Minibinder substitutions against a Caenorhabditis nigoni glycosyltransferase family 92 protein

The target was a glycosyltransferase family 92 protein from Caenorhabditis nigoni, possibly a single domain of it.

Target sequence: MSKAIYEYHKINELIPGPSRWNFYGKIIFMCNIADQLLLLLKDETSSMYVYMNSKDNKEPIVGLKLRQVIRIHRGNVRRNPTTNTKEGVVQVEMAGCHFVAWPHLGDANNPILKSSKNWTKSDIDQEKVRSAIGRRHETMKQFEAGGTCRKLRANRILRGKLENSPRYQLGMLWKWTSE

Starting minibinder: MTREEIFEELFRNLKAFLEALREGKLELSPEDKEEIISVLIEIFEEEDISEEIREVMFQVIKMLFEKLRQ

Backbone model:
């Protein structure tokens, strides 16, 4: 029997619609919202939110961790009608949809796996995993400097929303004068 | 500003922001919510963020996502 052949695309190439897509991404955020697992996946081209669940919601998707690299086979992509952004919808075990996950650094060849389907080490596309991990090691000082700028920007935005809220400012003044 | 001062400010701002969100004291457009989520997610996975800061950051991001879905 011939093995399935999967054609992989970068996140920026994924198009909303009826097609099923195969792609890699690094998990840079995850949380449970209602009865779905929400991931933010990133590769060297872009990032995309992905909602994951199992067929019939019989088994929760557990064991995925921040910074892991995940490979999605036959996931759907849709356009969020509220935000007009594309997002992934992965219903594991439906229509051949499945995933494999790896540790994020140094272990692309030796997975610590969470998989929705049986697999072998020969199924790992090491180049795709490395691409999803990114180029961290050569730019550590640049990452640190960029990290400071990102934190200053976050502070500016958060402080701005707080300072521009009359209800919040009045509440703070009342707390000081009452205590 | 020192790196320590930036982290202290971030922690203070995150806590104040989370409190204000819980109390309904912030008027945020959907675009505001998306911008805040975006800037926080960019730093969420970074290794120099303490677990204490990360937890408050997670709660802010989660609450903003919940409000966007409503």
């Amino acid at each position: 029997m011939s093995k399935a052949i999967y054609e992989y695309h970068k996140i920026n190439e994924l198009i909303p619609g009826p097609s099923r897509w195969n792609f890699y991404g690094k998990i840079i955020f995850m949380c449970n919202i209602a009865d779905q697992l929400l991931l933010l996946l990133k590769d060297e081209t872009s990032s995309m939110y992905v909602y994951m669940n199992s067929k019939d919601n019989k088994e929760p998707i557990v064991g995925l961790k921040l910074r892991q690299v995940i490979r999605i086979h036959r996931g759907n992509v849709r356009r969020n009608p509220t935000t007009n952004t594309k997002e992934g919808v992965v219903q594991v075990e439906m229509a051949g949809c499945h995933f494999v996950a790896w540790p994020h650094l140094g272990d692309a060849n030796n997975p610590i796996l969470k998989s929705s389907k049986n697999w072998t080490k020969s199924d790992i596309d090491q180049e795709k995993v490395r691409s999803a991990i990114g180029r961290r090691h050569e730019t550590m000082k640049q990452f640190e400097a960029g990290g400071t700028c990102r934190k200053l920007r976050a502070n500016r935005i958060l402080r701005g929303k707080l300072e521009n809220s009359p209800r919040y400012q009045l509440g703070m003044l009342w707390k000081w004068t009452s205590e | 500003m020192t790196r320590e001062e930036i982290f202290e400010e971030l922690f203070r701002n995150l806590k104040a922001f989370l409190e204000a969100l819980r109390e309904g004291k912030l008027e945020l457009s959907p675009e505001d919510k998306e911008e805040i989520i975006s800037v926080l997610i960019e730093i969420f996975e970074e290794e120099d963020i303490s677990e204490e800061i990360r937890e408050v950051m997670f709660q802010v991001i989660k609450m903003l996502f919940e409000k966007l879905r409503q």

All structures and binding outcomes here were predicted by a computer model, not measured.

The first candidate changed the binder's E to P at position 23 and E to R at position 46. E23, in helix 1, had no steady target contact, while E46, in a loop, formed salt bridges with target R150 and K151. The pair was predicted to bind more weakly than the starting design, which remained the incumbent. P23 made no steady contact either, and R46 lay near target R136 and R150. Replacing attraction with repulsion probably hurt, though the proline may also have contributed.

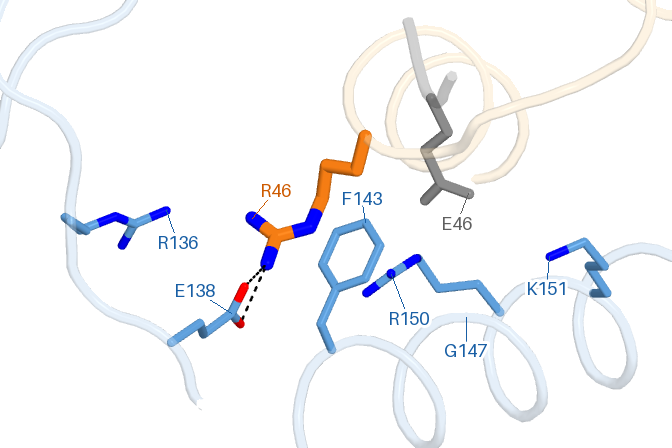
E to R at position 46 near target R136, R150 and K151, with the old side chain gray, the new one orange and target residues blue. In every panel, a dashed line is a polar contact in that particular model; the discussion ignores those that don't recur across predictions.

The next substitution was E to Y at position 45, in helix 2, where the glutamate packed against target I28 and had a backbone hydrogen bond with R67. Predicted affinity decreased. The tyrosine touched target I28 and L66 and hydrogen-bonded to the I28 backbone, but the R67 bond was gone, suggesting that the new contacts did not compensate for it.

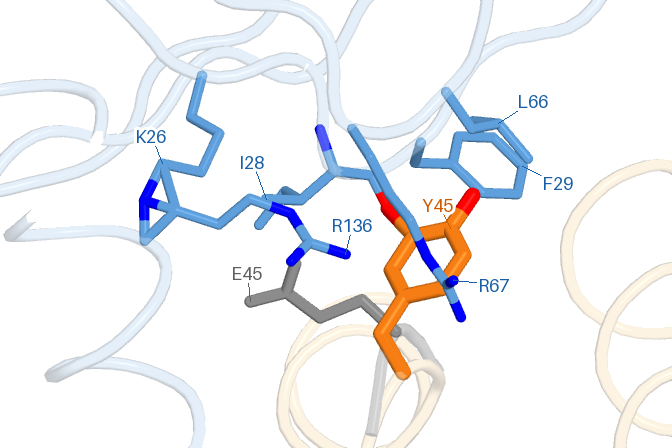
E to Y at position 45, with target I28, L66 and R67.

Another candidate combined E to I at position 34 with E to D at position 47. In helix 2, E34 rested against target T83, and the loop residue E47 only grazed target R67 and R136. This candidate came out ahead in the prediction and became the incumbent. I34 kept the T83 contact, while D47 formed a salt bridge with target R67, despite lying near the acidic E144. The shorter acid may have placed its charge better, but neither substitution was tested alone.

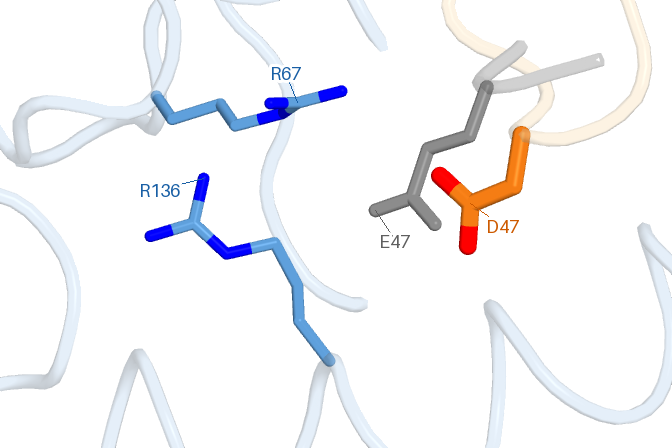
E to D at position 47, with target R67 and R136.

F to L at position 44 altered a helix 2 residue that lay against target F29. It was predicted to be deleterious and was dropped. Leucine scarcely reached F29, so the larger, flat ring was probably needed to span the gap.

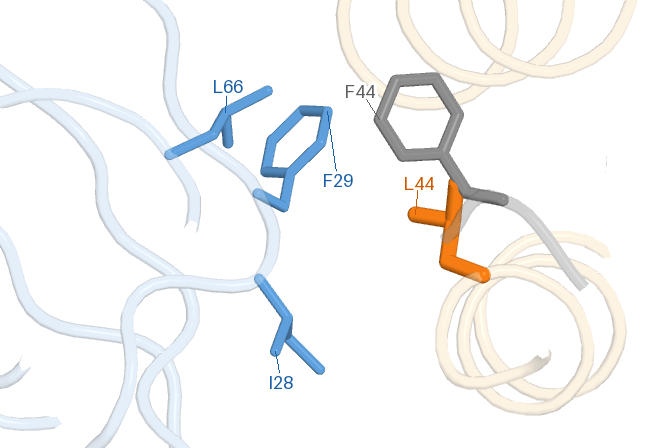
F to L at position 44, with target I28, F29 and L66.

On the same helix, I to F at position 41 replaced a side chain nestled against target F29 and L40. Predicted affinity decreased sharply, and the incumbent stayed. The model could not place this binder with confidence, leaving no contacts to interpret. A rigid ring may have been too bulky for the space.

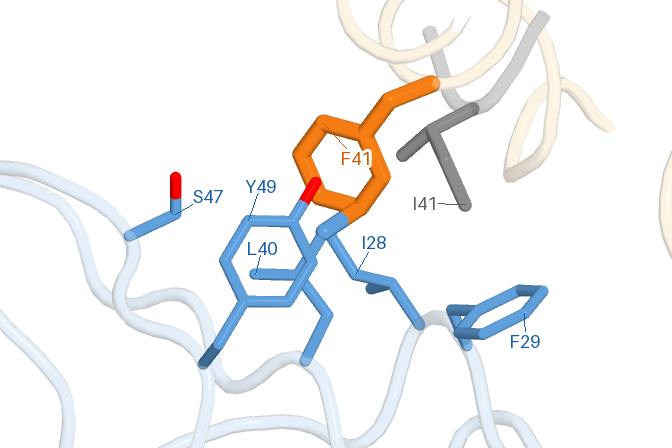
I to F at position 41, with target F29, L40 and Y49.

In helix 1, A to I at position 20 enlarged a residue that touched target Y168. The substitution was predicted to be neutral and was not kept. Isoleucine contacted target R167 instead, and binder E23 gained a salt bridge to that arginine, while binder K25 and L26 lost contacts. The gains and losses appeared to cancel.

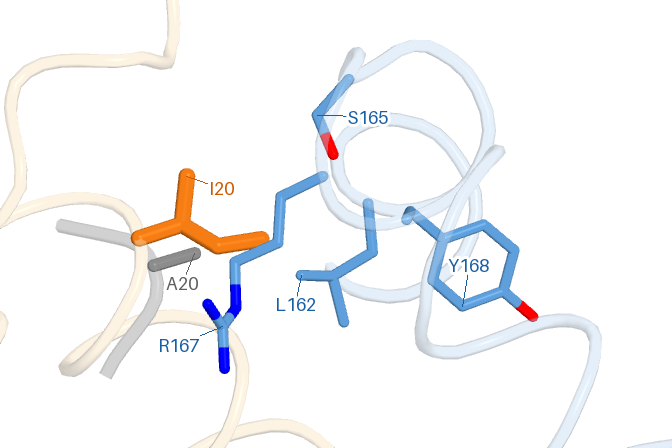
A to I at position 20, with target R167 and Y168.

I to L at position 37 involved a helix 2 residue that just brushed target Y49. The candidate came out far behind in the prediction and was discarded. It had no reliable pose, and the slight original contact did not explain so large an effect. The different branching might have disturbed the binder's own packing.

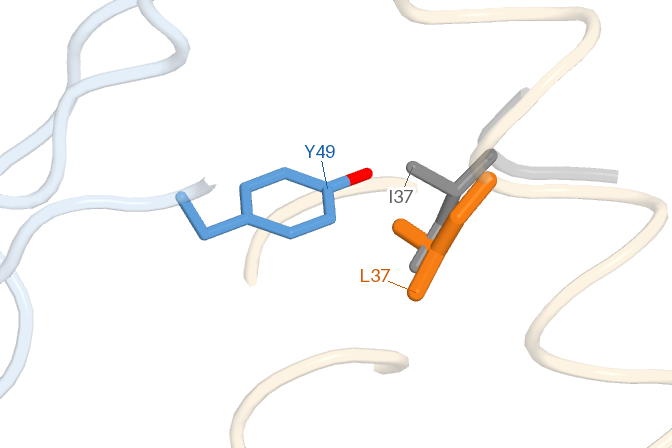
I to L at position 37, with target Y49.

In helix 3, K to P at position 62 removed a lysine that hydrogen-bonded to the backbone of target N32. This binder was predicted to bind more weakly, so the incumbent was retained. Proline touched target C31 but could not donate that hydrogen bond, and it may also have strained the helix.

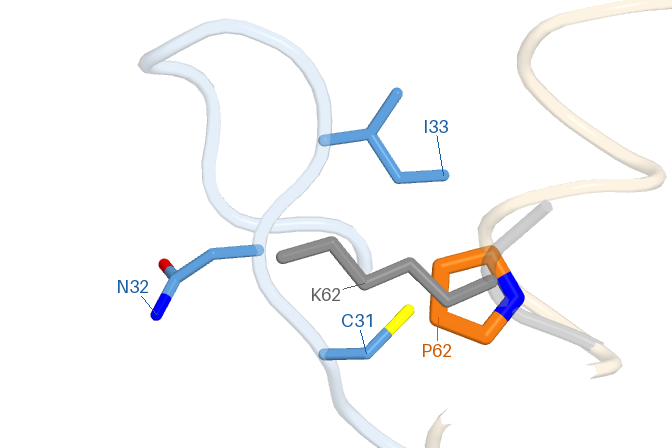
K to P at position 62, with target C31, N32 and I33.

Helix 3 then received both I to V at position 61 and F to Y at position 65. I61 contacted target F29, and F65 sat against target F29, I33, L38 and Y49. Together they were predicted to be strongly deleterious, and neither was kept. No dependable pose emerged. A shorter side chain at 61 or a hydroxyl in the largely nonpolar patch at 65 could have been responsible.

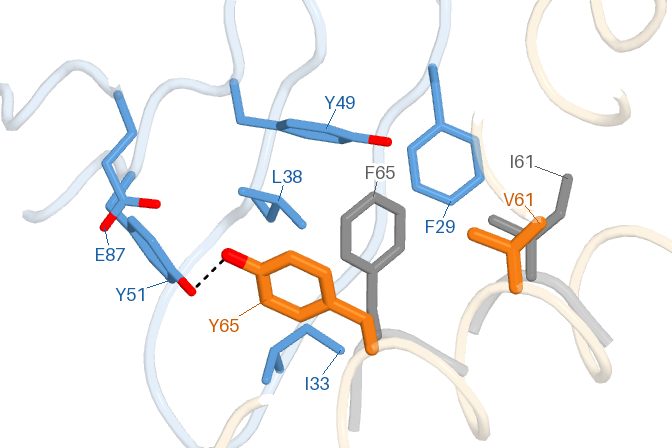
I to V at position 61 and F to Y at position 65, with target F29, I33, L38 and Y49.

Back in helix 1, A to E at position 16 changed a residue with only glancing contact to target L162 and Y168. Predicted affinity increased, making this candidate the incumbent. The glutamate packed against both residues, hydrogen-bonded to Y168 and formed a salt bridge with target R159. Binder N13 also gained a hydrogen bond to R159, while binder E9 lost its salt bridge there. Glutamate seemed to suit the site because it offered both reach and a complementary charge.

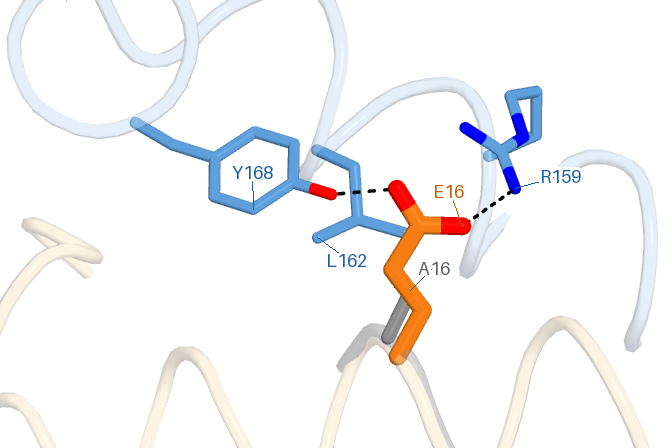
A to E at position 16, with target R159, L162 and Y168.

I to H at position 41 returned to the isoleucine, which in this incumbent touched target F29, L40 and Y49. The candidate came out behind in the prediction and was set aside. Histidine kept all three contacts and added a hydrogen bond to Y49, although binder K62 lost its bond to target N32. Taken with the phenylalanine result, this suggested that the site preferred a compact aliphatic side chain to a ring, even one that could hydrogen-bond.

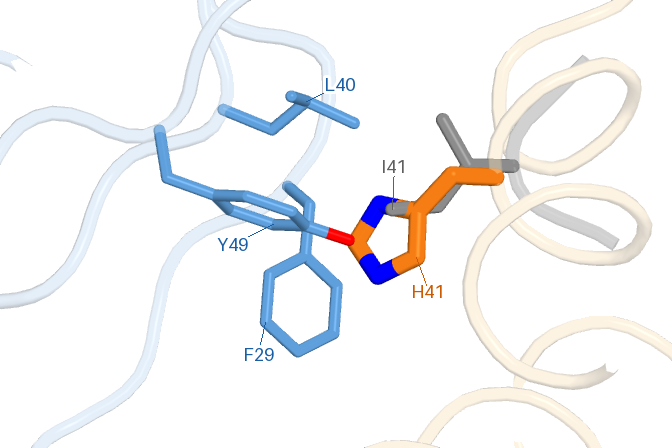
I to H at position 41, with target F29, L40 and Y49.

L to F at position 14 altered a helix 1 residue lying against target L158. The resulting binder was predicted to bind much more weakly and was not carried forward. Phenylalanine still touched L158, so the contacts did not account for the drop. Crowding within the binder was one possibility.

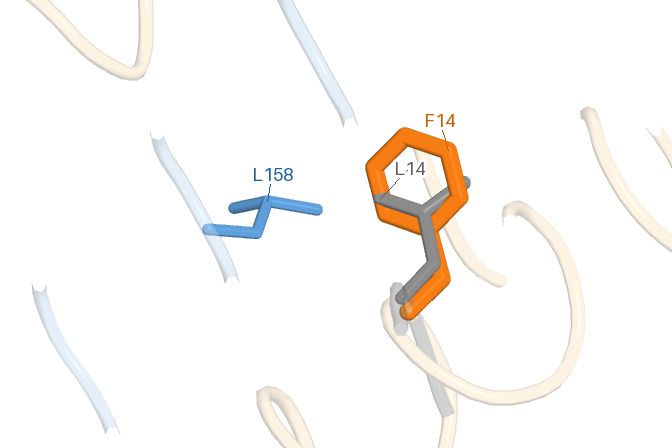
L to F at position 14, with target L158.

E to D at position 27 shortened a loop residue that hardly reached target S165 and R167. Predicted affinity was essentially unchanged, and the incumbent stood. Aspartate did form a salt bridge with target R167, but such a pair may be worth little in a loop where water can compete for both charges.

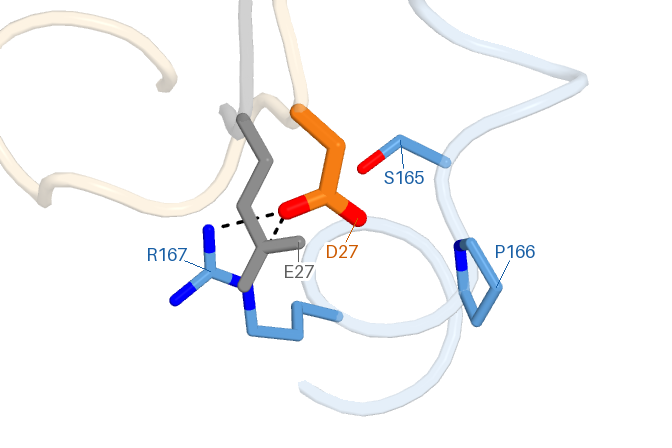
E to D at position 27, with target S165 and R167.

F to I at position 65 replaced the helix 3 ring, which at this stage contacted target I33, L38 and Y49. It was predicted to be beneficial, and the candidate became the incumbent. Isoleucine kept those partners and also reached target F29, while binder K62 and R69 gained contact with target I33. The smaller, fully nonpolar side chain probably let the helix settle more snugly.

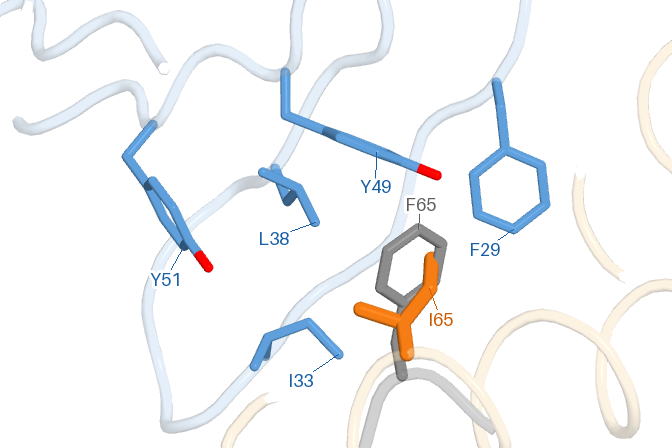
F to I at position 65, with target F29, I33, L38 and Y49.

L to R at position 10 changed a helix 1 residue that packed against target N155 and had a backbone hydrogen bond with it. Predicted affinity decreased steeply, and the substitution was rejected. The binder shifted, with the arginine lying against target W174, and binder I6, F7 and E9 lost their packing on target L152, K151 and N155, respectively. A long, positive side chain was probably a poor fit for a close-packed site on a basic helix.

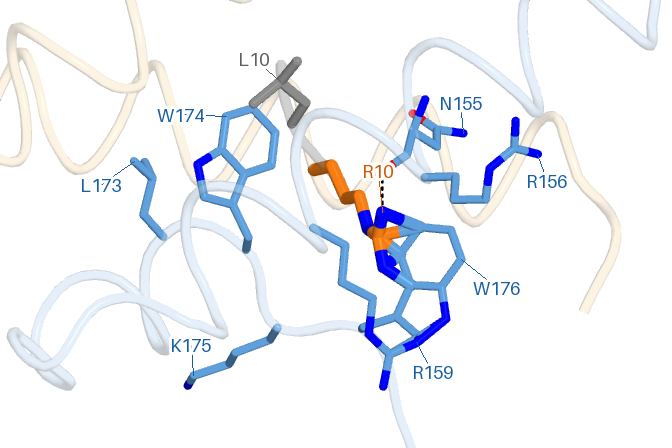
L to R at position 10, with the old binder laid onto the new pose and target N155, R159 and W174 shown.

The best design overall carried A to E at position 16, E to I at position 34, E to D at position 47 and F to I at position 65. It was predicted to bind far more tightly than the starting design, with a confidently modelled interface.

Final sequence: MTREEIFEELFRNLKEFLEALREGKLELSPEDKIEIISVLIEIFEEDDISEEIREVMFQVIKMLIEKLRQ

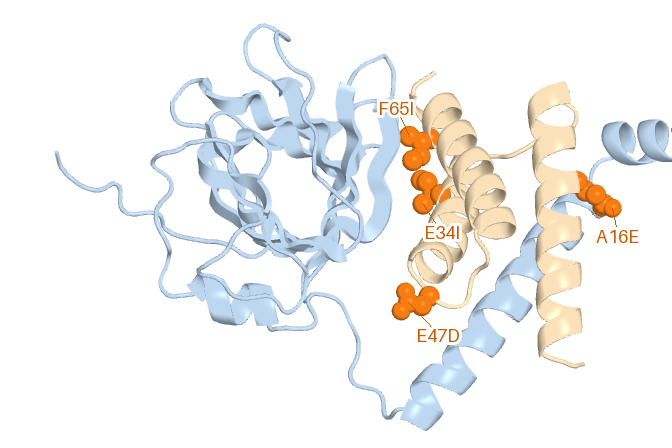
The final complex, with the target pale blue, the binder pale orange and the side chains that differ from the start as orange spheres.

The predictions favored a binder that covered two target surfaces. On the strands around target F29, I33, L38, L40 and Y49, they favored closely fitted nonpolar side chains: isoleucine at binder positions 41 and 65 and phenylalanine at 44, supported by F58 and I61. Along the target's stretch from R150 to Y168, they favored leucine at binder positions 10 and 14, with N13 and F17 also in contact. Acids complemented the target's basic residues, with binder E16 facing R159, E46 facing R150 and K151, and D47 facing R67, although the evidence for 46 and 47 came from paired substitutions. Binder I37 and E45 were best left alone. The changes to avoid were rings at 14, 41 or 45, leucine at 37 or 44, proline at 62, and positive charge at 10 and probably 46. An added hydrogen bond or salt bridge did not by itself guarantee tighter predicted binding.